Designing a minibinder against a Butyrivibrio sporulation protein

How can a helical binder grip the strands of a protein surface that mixes greasy side chains, charges and exposed backbone? Nonpolar groups need cover, while polar groups that give up water need new partners. The target here is a sporulation protein from Butyrivibrio, possibly a single domain of it. All structures and binding effects below are computed, and none was measured.

Target sequence: MKEFSPIITIHGNKELYIENFKKIYELRNELVKIMTDESIVNIKGNNLYVEYMNDSDIKIIGNLSEVKLSEV

Starting binder, 93 residues: MKLKEVIKEMEKILKEAIEELKDKNEKIREFLEELIKEIKKAKSLEDLEKIIKKAVIYAPKNGLMSEFFSKDENIKLQEVLSKLFEIIAEVEQ

Folding the sequences together gives this model.
Amino acid sequence: MKEFSPIITIHGNKELYIENFKKIYELRNELVKIMTDESIVNIKGNNLYVEYMNDSDIKIIGNLSEVKLSEV
Amino acid sequence: MKLKEVIKEMEKILKEAIEELKDKNEKIREFLEELIKEIKKAKSLEDLEKIIKKAVIYAPKNGLMSEFFSKDENIKLQEVLSKLFEIIAEVEQ
């Protein structure tokens, strides 16, 4: 029951990569909300853009100021 | 909200974006018009999400679309696509 656990990788304050996300709730340039099976990843910053995405993985680039995990 | 109502609301948002961006960037208009055609074919909210996800790759600053759109256009396109995801999130609550 664990092959789709989300993996969140943050490089400095510029890049955030999520493996095994489920839904995009919000994709604004200052606020990105990504749902996973375990949490909602709330990403605040500025100039936030999607650099890469496929069916299950998403990479956000920009200036990250806060990353918060909240309940689904 | 039913699938057809969701699609109509998304179409309204996309048509408003086309009207706002009716300056001479034909690639933005073509992009949004094609997205309208694709969402109207959707058979489920899952289909809608997949269609919008594909559009995100062509809208963001990186990749193939980044050289065709100005910074202001990229900002507007990502915000427009965000509104579509937000509608699905509200319906599924």

The binder meets the target mainly through helix 3, which lies against target V50 and M53, and helix 4, which runs along target K23 to N29. Each design edits the best binder so far, called the parent, and is compared with it. Edited positions are always the binder's.

1. Does P60->S weaken the predicted interaction between binder and target? Result: No, the interaction tightens. Proline in helix 3 rests against target V50, whereas serine hydrogen-bonds to the backbone of target V50 and E51. These new bonds plausibly outweigh a lost contact between binder I75 and target N29. This design becomes the parent.

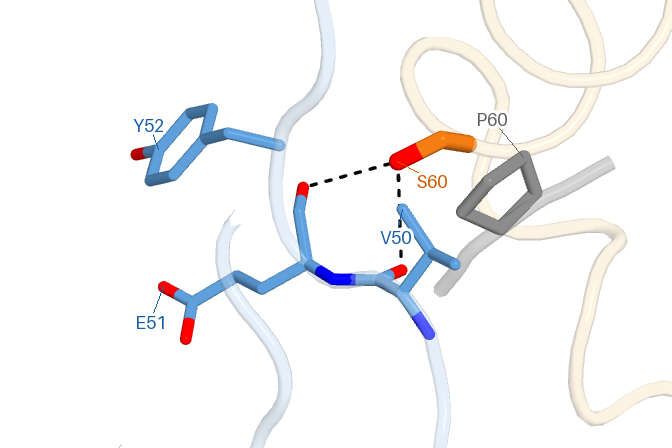
P60->S near target V50, E51 and Y52, with the old binder laid onto the new pose; close-ups show the old side chain gray, the new one orange and target residues blue. The close-ups each come from a single predicted structure, whose polar contacts are dashed; the text goes by what most predictions agree on, which may be fewer bonds.

2. Do E79->N, E86->K and E92->F make the binder stickier in the model? Result: No, far less sticky, with no reliable pose. In the parent, these helix 4 glutamates form salt bridges, E79 and E86 with target R28 and E92 with target K23. Removing them together may leave that basic surface poorly matched.

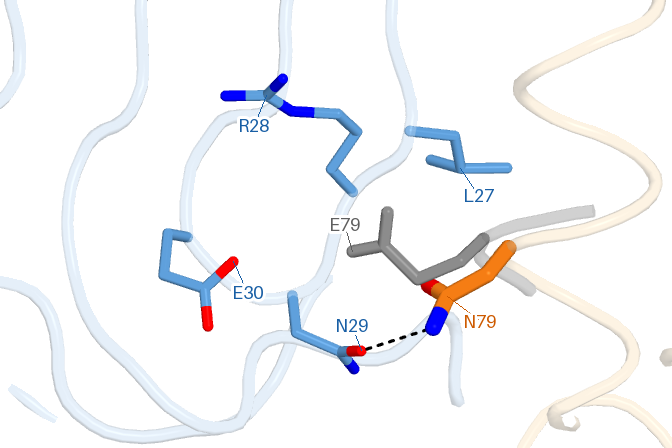
E79->N near target L27, R28, N29 and E30.

3. Suppose E49->P, E79->D and S82->N were present. Would predicted binding be poorer? Result: Yes, much poorer. Position 49 loses its salt bridge to target K23, and position 79 its bridge to target R28. Asparagine retains serine's hydrogen bond to the target L27 backbone, but binder Q78 loses its own. Proline may also disturb helix 3, though no single cause is isolated.

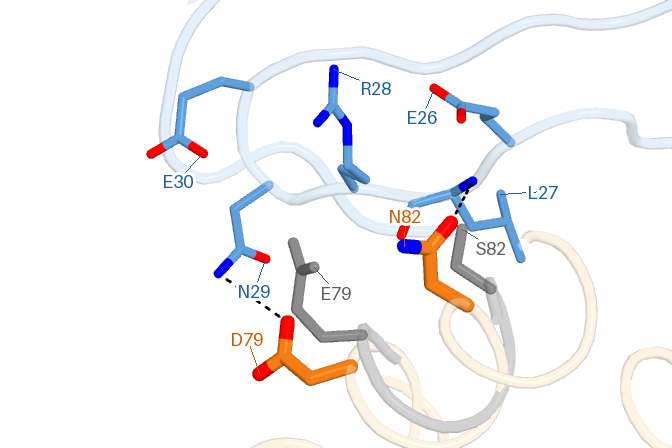
S82->N and E79->D near target E26 through E30.

4. Do A42->G, Q78->L and V91->A weaken the modelled interaction? Result: Yes, greatly. Glutamine 78 in helix 4 hydrogen-bonds to the backbone of target L27, L48 and V50. Leucine cannot, and instead leans on target I24, E26 and L27. Positions 42 and 91 have no lasting target contact, so Q78 is the leading suspect, although effects on the fold remain possible.

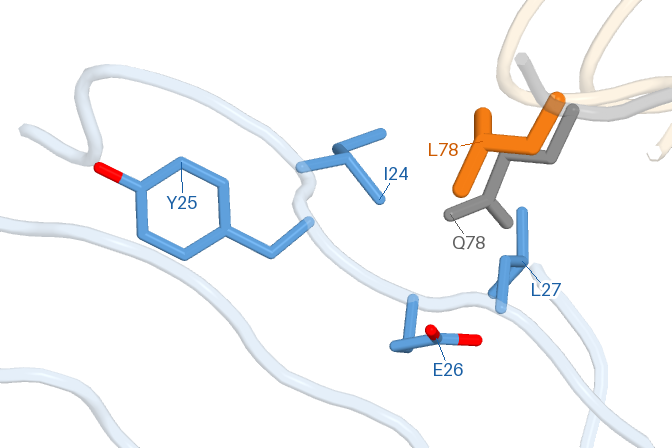
Q78->L near target I24 through L27, with the old binder laid onto the new pose.

5. Are S60->I, Q78->N and S82->D expected to make the binder stickier? Result: No, much less sticky, and its placement is uncertain. All three original side chains bond to target backbone. Isoleucine has no polar group, asparagine has less reach than glutamine, and aspartate cannot donate a hydrogen bond as serine can. Any of these could contribute.

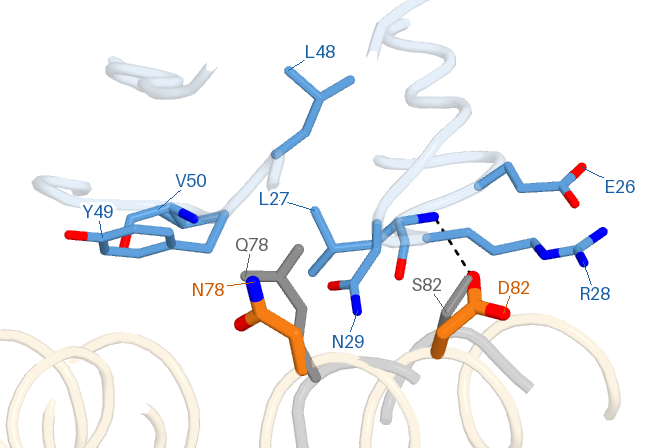
Q78->N and S82->D near target L27, R28, L48 and V50.

6. With S60->K, Q78->V and E92->Q, would this be a poorer binder in the model? Result: Yes, far poorer, with no dependable pose. Valine cannot reproduce the hydrogen bonds of Q78, and glutamine at 92 lacks the charge that pairs with target K23. Lysine also puts a long, charged chain beside target V50. Their effects cannot be separated.

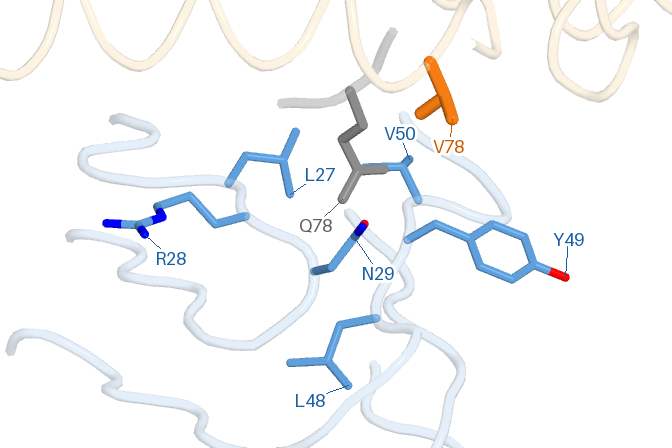
Q78->V near target L27, L48, Y49 and V50.

7. Does E79->D weaken the predicted interaction? Result: No, it is essentially unaffected. The shorter acid keeps the hydrogen bond to the target N29 backbone but gives up packing and the salt bridge with target R28. That bridge appears dispensable, and this edit alone does not reproduce the loss in design 3. The parent stays.

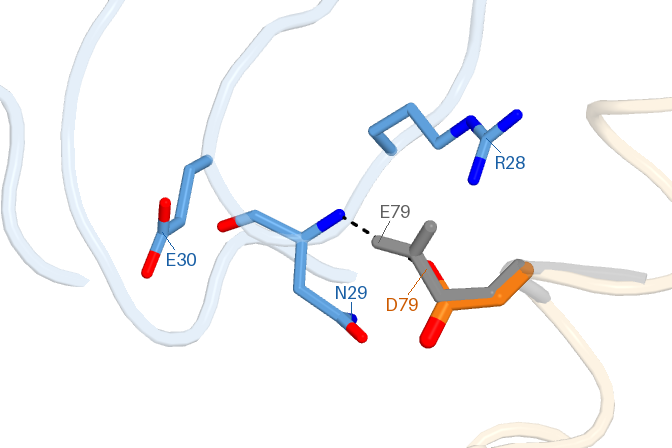
E79->D near target R28, N29 and E30.

8. Does S82->Q make the binder stickier in the model? Result: No, far less sticky, and no pose is convincing. Serine sits against target L27 and R28 and bonds to the L27 backbone. Glutamine is also polar but considerably longer, so the likely trouble is lack of room where helix meets strand.

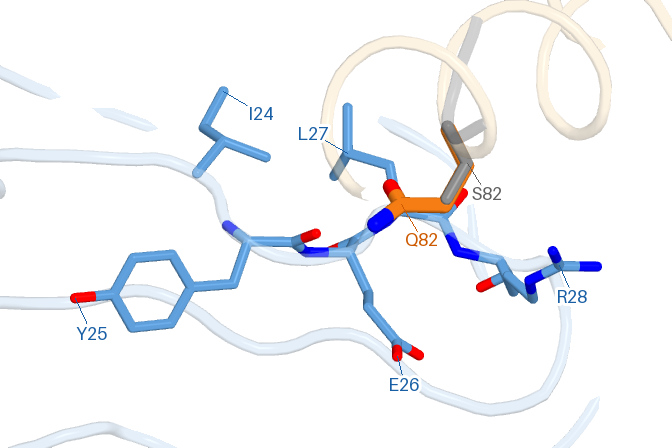
S82->Q near target I24 through R28, with the variant laid onto the parent's pose.

9. Suppose I57->Q, Q78->F and S82->V were present. Would computed binding be poorer? Result: Yes, much poorer, and the binder docks differently. Position 57 trades packing on target M53 and N54 for a bond to the target E51 backbone. Phenylalanine lies on target I24 and L27, while valine only grazes target I24 and M53. Losing the backbone bonds of Q78 and S82 may be what lets the binder shift.

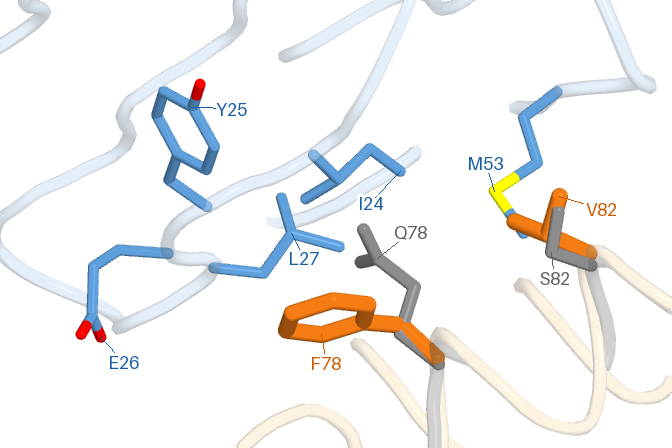
Q78->F and S82->V near target I24, L27 and M53, with the old binder laid onto the new pose.

10. Does A89->K weaken the modelled interaction? Result: Yes, severely. Alanine in helix 4 sits on target Y25. Lysine still reaches that ring but brings its positive charge close to target K33, and binder S82 loses contact with target R28. Repulsion, perhaps with crowding, is a reasonable explanation.

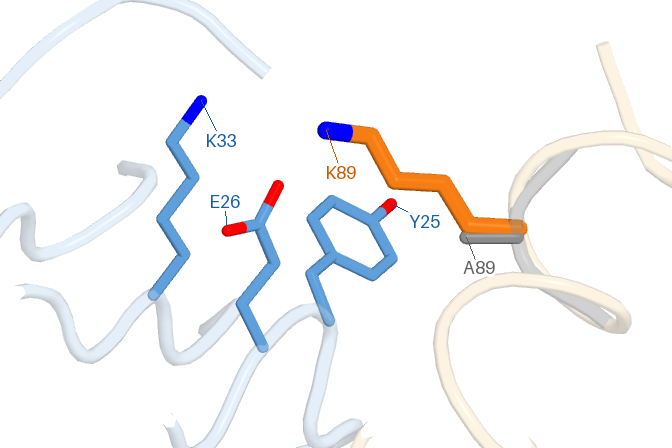
A89->K near target Y25, E26 and K33.

11. Are E79->M, F85->N and E92->R predicted to make the binder stickier? Result: No, much less sticky, with no trustworthy pose. F85 in helix 4 covers target I24 and L27, a greasy patch that asparagine suits poorly. Methionine removes an acid beside target R28, and arginine replaces the partner of target K23 with a like charge. Each is a possible cause.

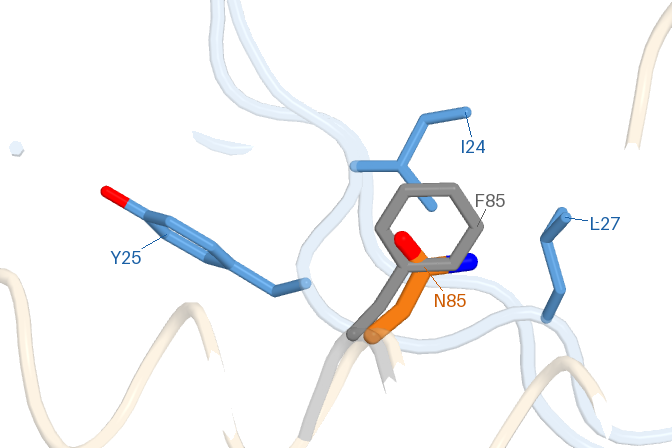
F85->N near target I24, Y25 and L27, with the variant laid onto the parent's pose.

12. Would E79->K make this a poorer binder in the model? Result: Yes, far poorer, and its position becomes uncertain. Design 7 tolerates losing the salt bridge to target R28, so more is probably involved. Lysine would face that arginine with a like charge, and it cannot accept a hydrogen bond from the target N29 backbone as either acid can.

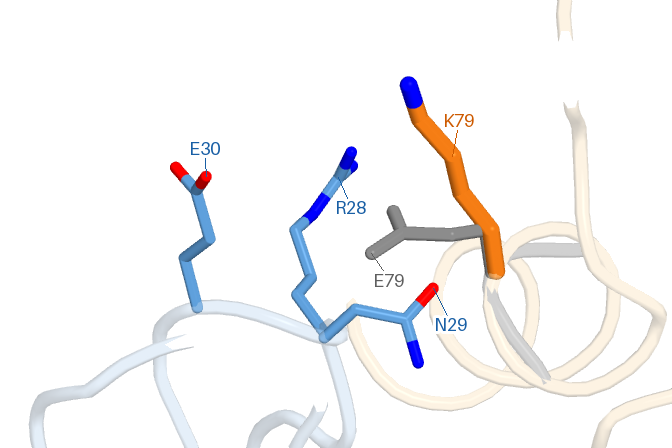
E79->K near target R28, N29 and E30, with the variant laid onto the parent's pose.

13. Do Q78->I, K83->D and A89->G weaken the predicted interaction? Result: Yes, greatly. Isoleucine preserves packing on target L27 and Y49 but none of glutamine's hydrogen bonds, and glycine loses touch with target Y25. Aspartate forms a salt bridge with target R28, which K83 only brushes, while binder E79 loses its bridge there. The new charge pair apparently cannot offset the losses.

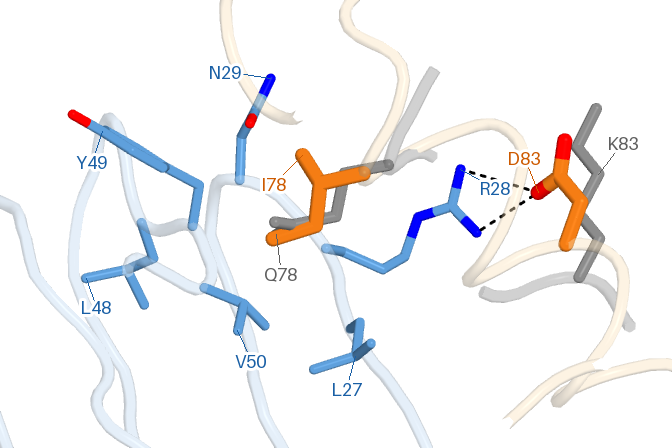
Q78->I and K83->D near target L27, R28, L48 and Y49.

14. Do E79->F, F85->R and E92->A make the binder stickier in the model? Result: No, far less sticky, without a reliable pose. The acids facing target R28 and K23 become nonpolar, while the ring covering target I24 and L27 gives way to a charge. The chemistry looks mismatched at each site, so blame cannot be assigned.

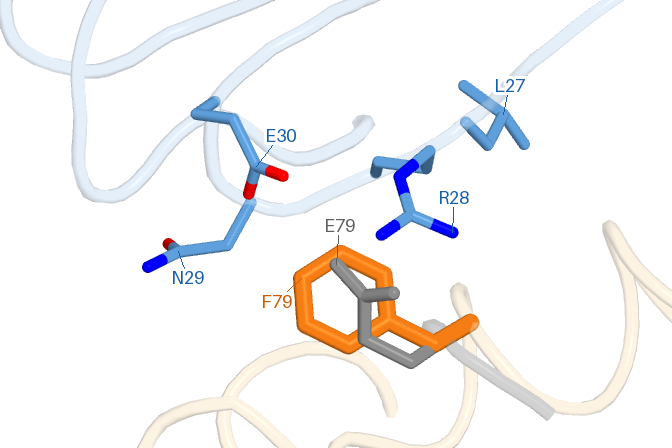
E79->F near target L27 through E30.

15. Suppose E49->R were present. Would predicted binding be poorer? Result: No, about as good as before. Arginine replaces the salt bridge to target K23 with a like-charge encounter, but it also packs against target K23 and Y25 and bonds to the target I24 backbone. Gains and losses may cancel. The parent stays.

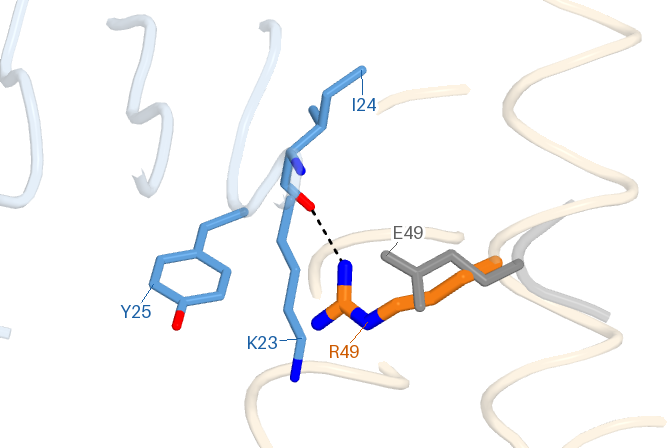
E49->R near target K23, I24 and Y25.

16. Does E92->Y weaken the computed interaction? Result: Yes, it weakens it. Glutamate near the end of helix 4 pairs with target K23, which tyrosine hardly reaches. Binder S60 also loses its bond to target V50, but that happens without penalty in design 15, so the missing salt bridge is the likelier cause.

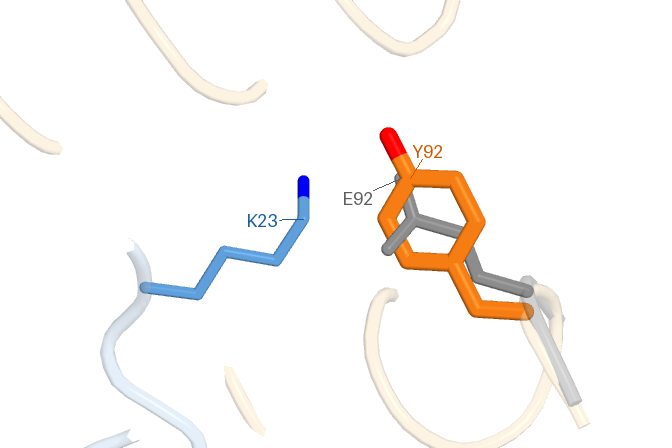
E92->Y near target K23.

17. Is S60->L expected to make the binder stickier? Result: Yes, stickier. Leucine exchanges serine's backbone bonds for packing on target V50, Y52 and M53. Covering this nonpolar patch seems worth more than those bonds, even though binder E49 now only rests on target K23 without a salt bridge. Both serine and leucine improve on their predecessors, apparently by different means. This design becomes the parent.

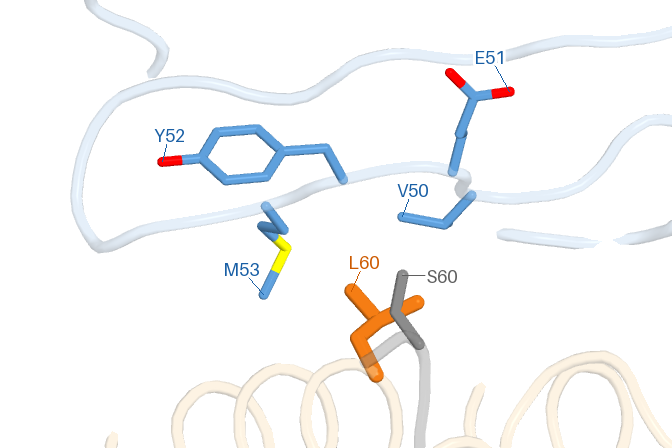
S60->L near target V50 through M53.

18. With K2->S, E49->Q and E67->P, would this be a poorer binder in the model? Result: No, a better one. Glutamine keeps the packing on target K23 and adds a bond to the target I24 backbone. Proline brings loop position 67 into contact with target Y49, while position 2 makes no steady contact before or after. Either new contact could help, but neither is tested alone. All three edits are kept.

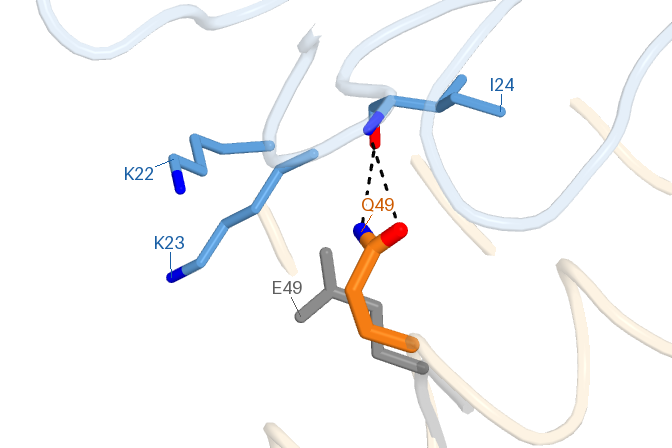
E49->Q near target K22, K23 and I24.

Design 18 is the best overall, carrying K2->S, E49->Q, P60->L and E67->P. Its predicted binding is far better than the starting binder's, and its interface is modelled with confidence.

Final binder: MSLKEVIKEMEKILKEAIEELKDKNEKIREFLEELIKEIKKAKSLEDLQKIIKKAVIYALKNGLMSPFFSKDENIKLQEVLSKLFEIIAEVEQ

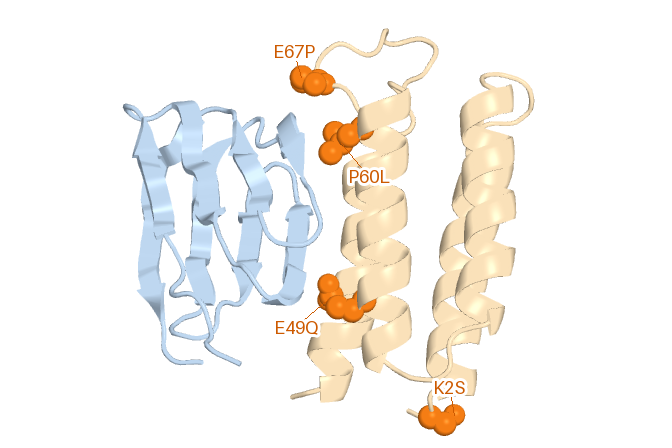
The final complex, with the target pale blue, the binder pale orange and side chains that differ from the start as orange spheres.

What does this target want? The predictions favor a helix 4 that bonds to target backbone through glutamine at 78, a small serine at 82 and an acid at 79. They also favor alanine at 89 against target Y25, glutamate at 92 opposite target K23, and phenylalanine at 85 over target I24 and L27. The case for Q78 and F85 rests on their contacts and on combined edits only.

On helix 3, the predictions favor leucine at 60 against target V50 and Y52, alongside binder V56 and I57 on target M53. Position 49 need not be acidic, and the best design has glutamine there and proline at 67 in the nearby loop. The changes to avoid are lysine at 79 or 89, a long side chain at 82, tyrosine at 92 and, probably, trading the hydrogen bonds of Q78 for nonpolar packing.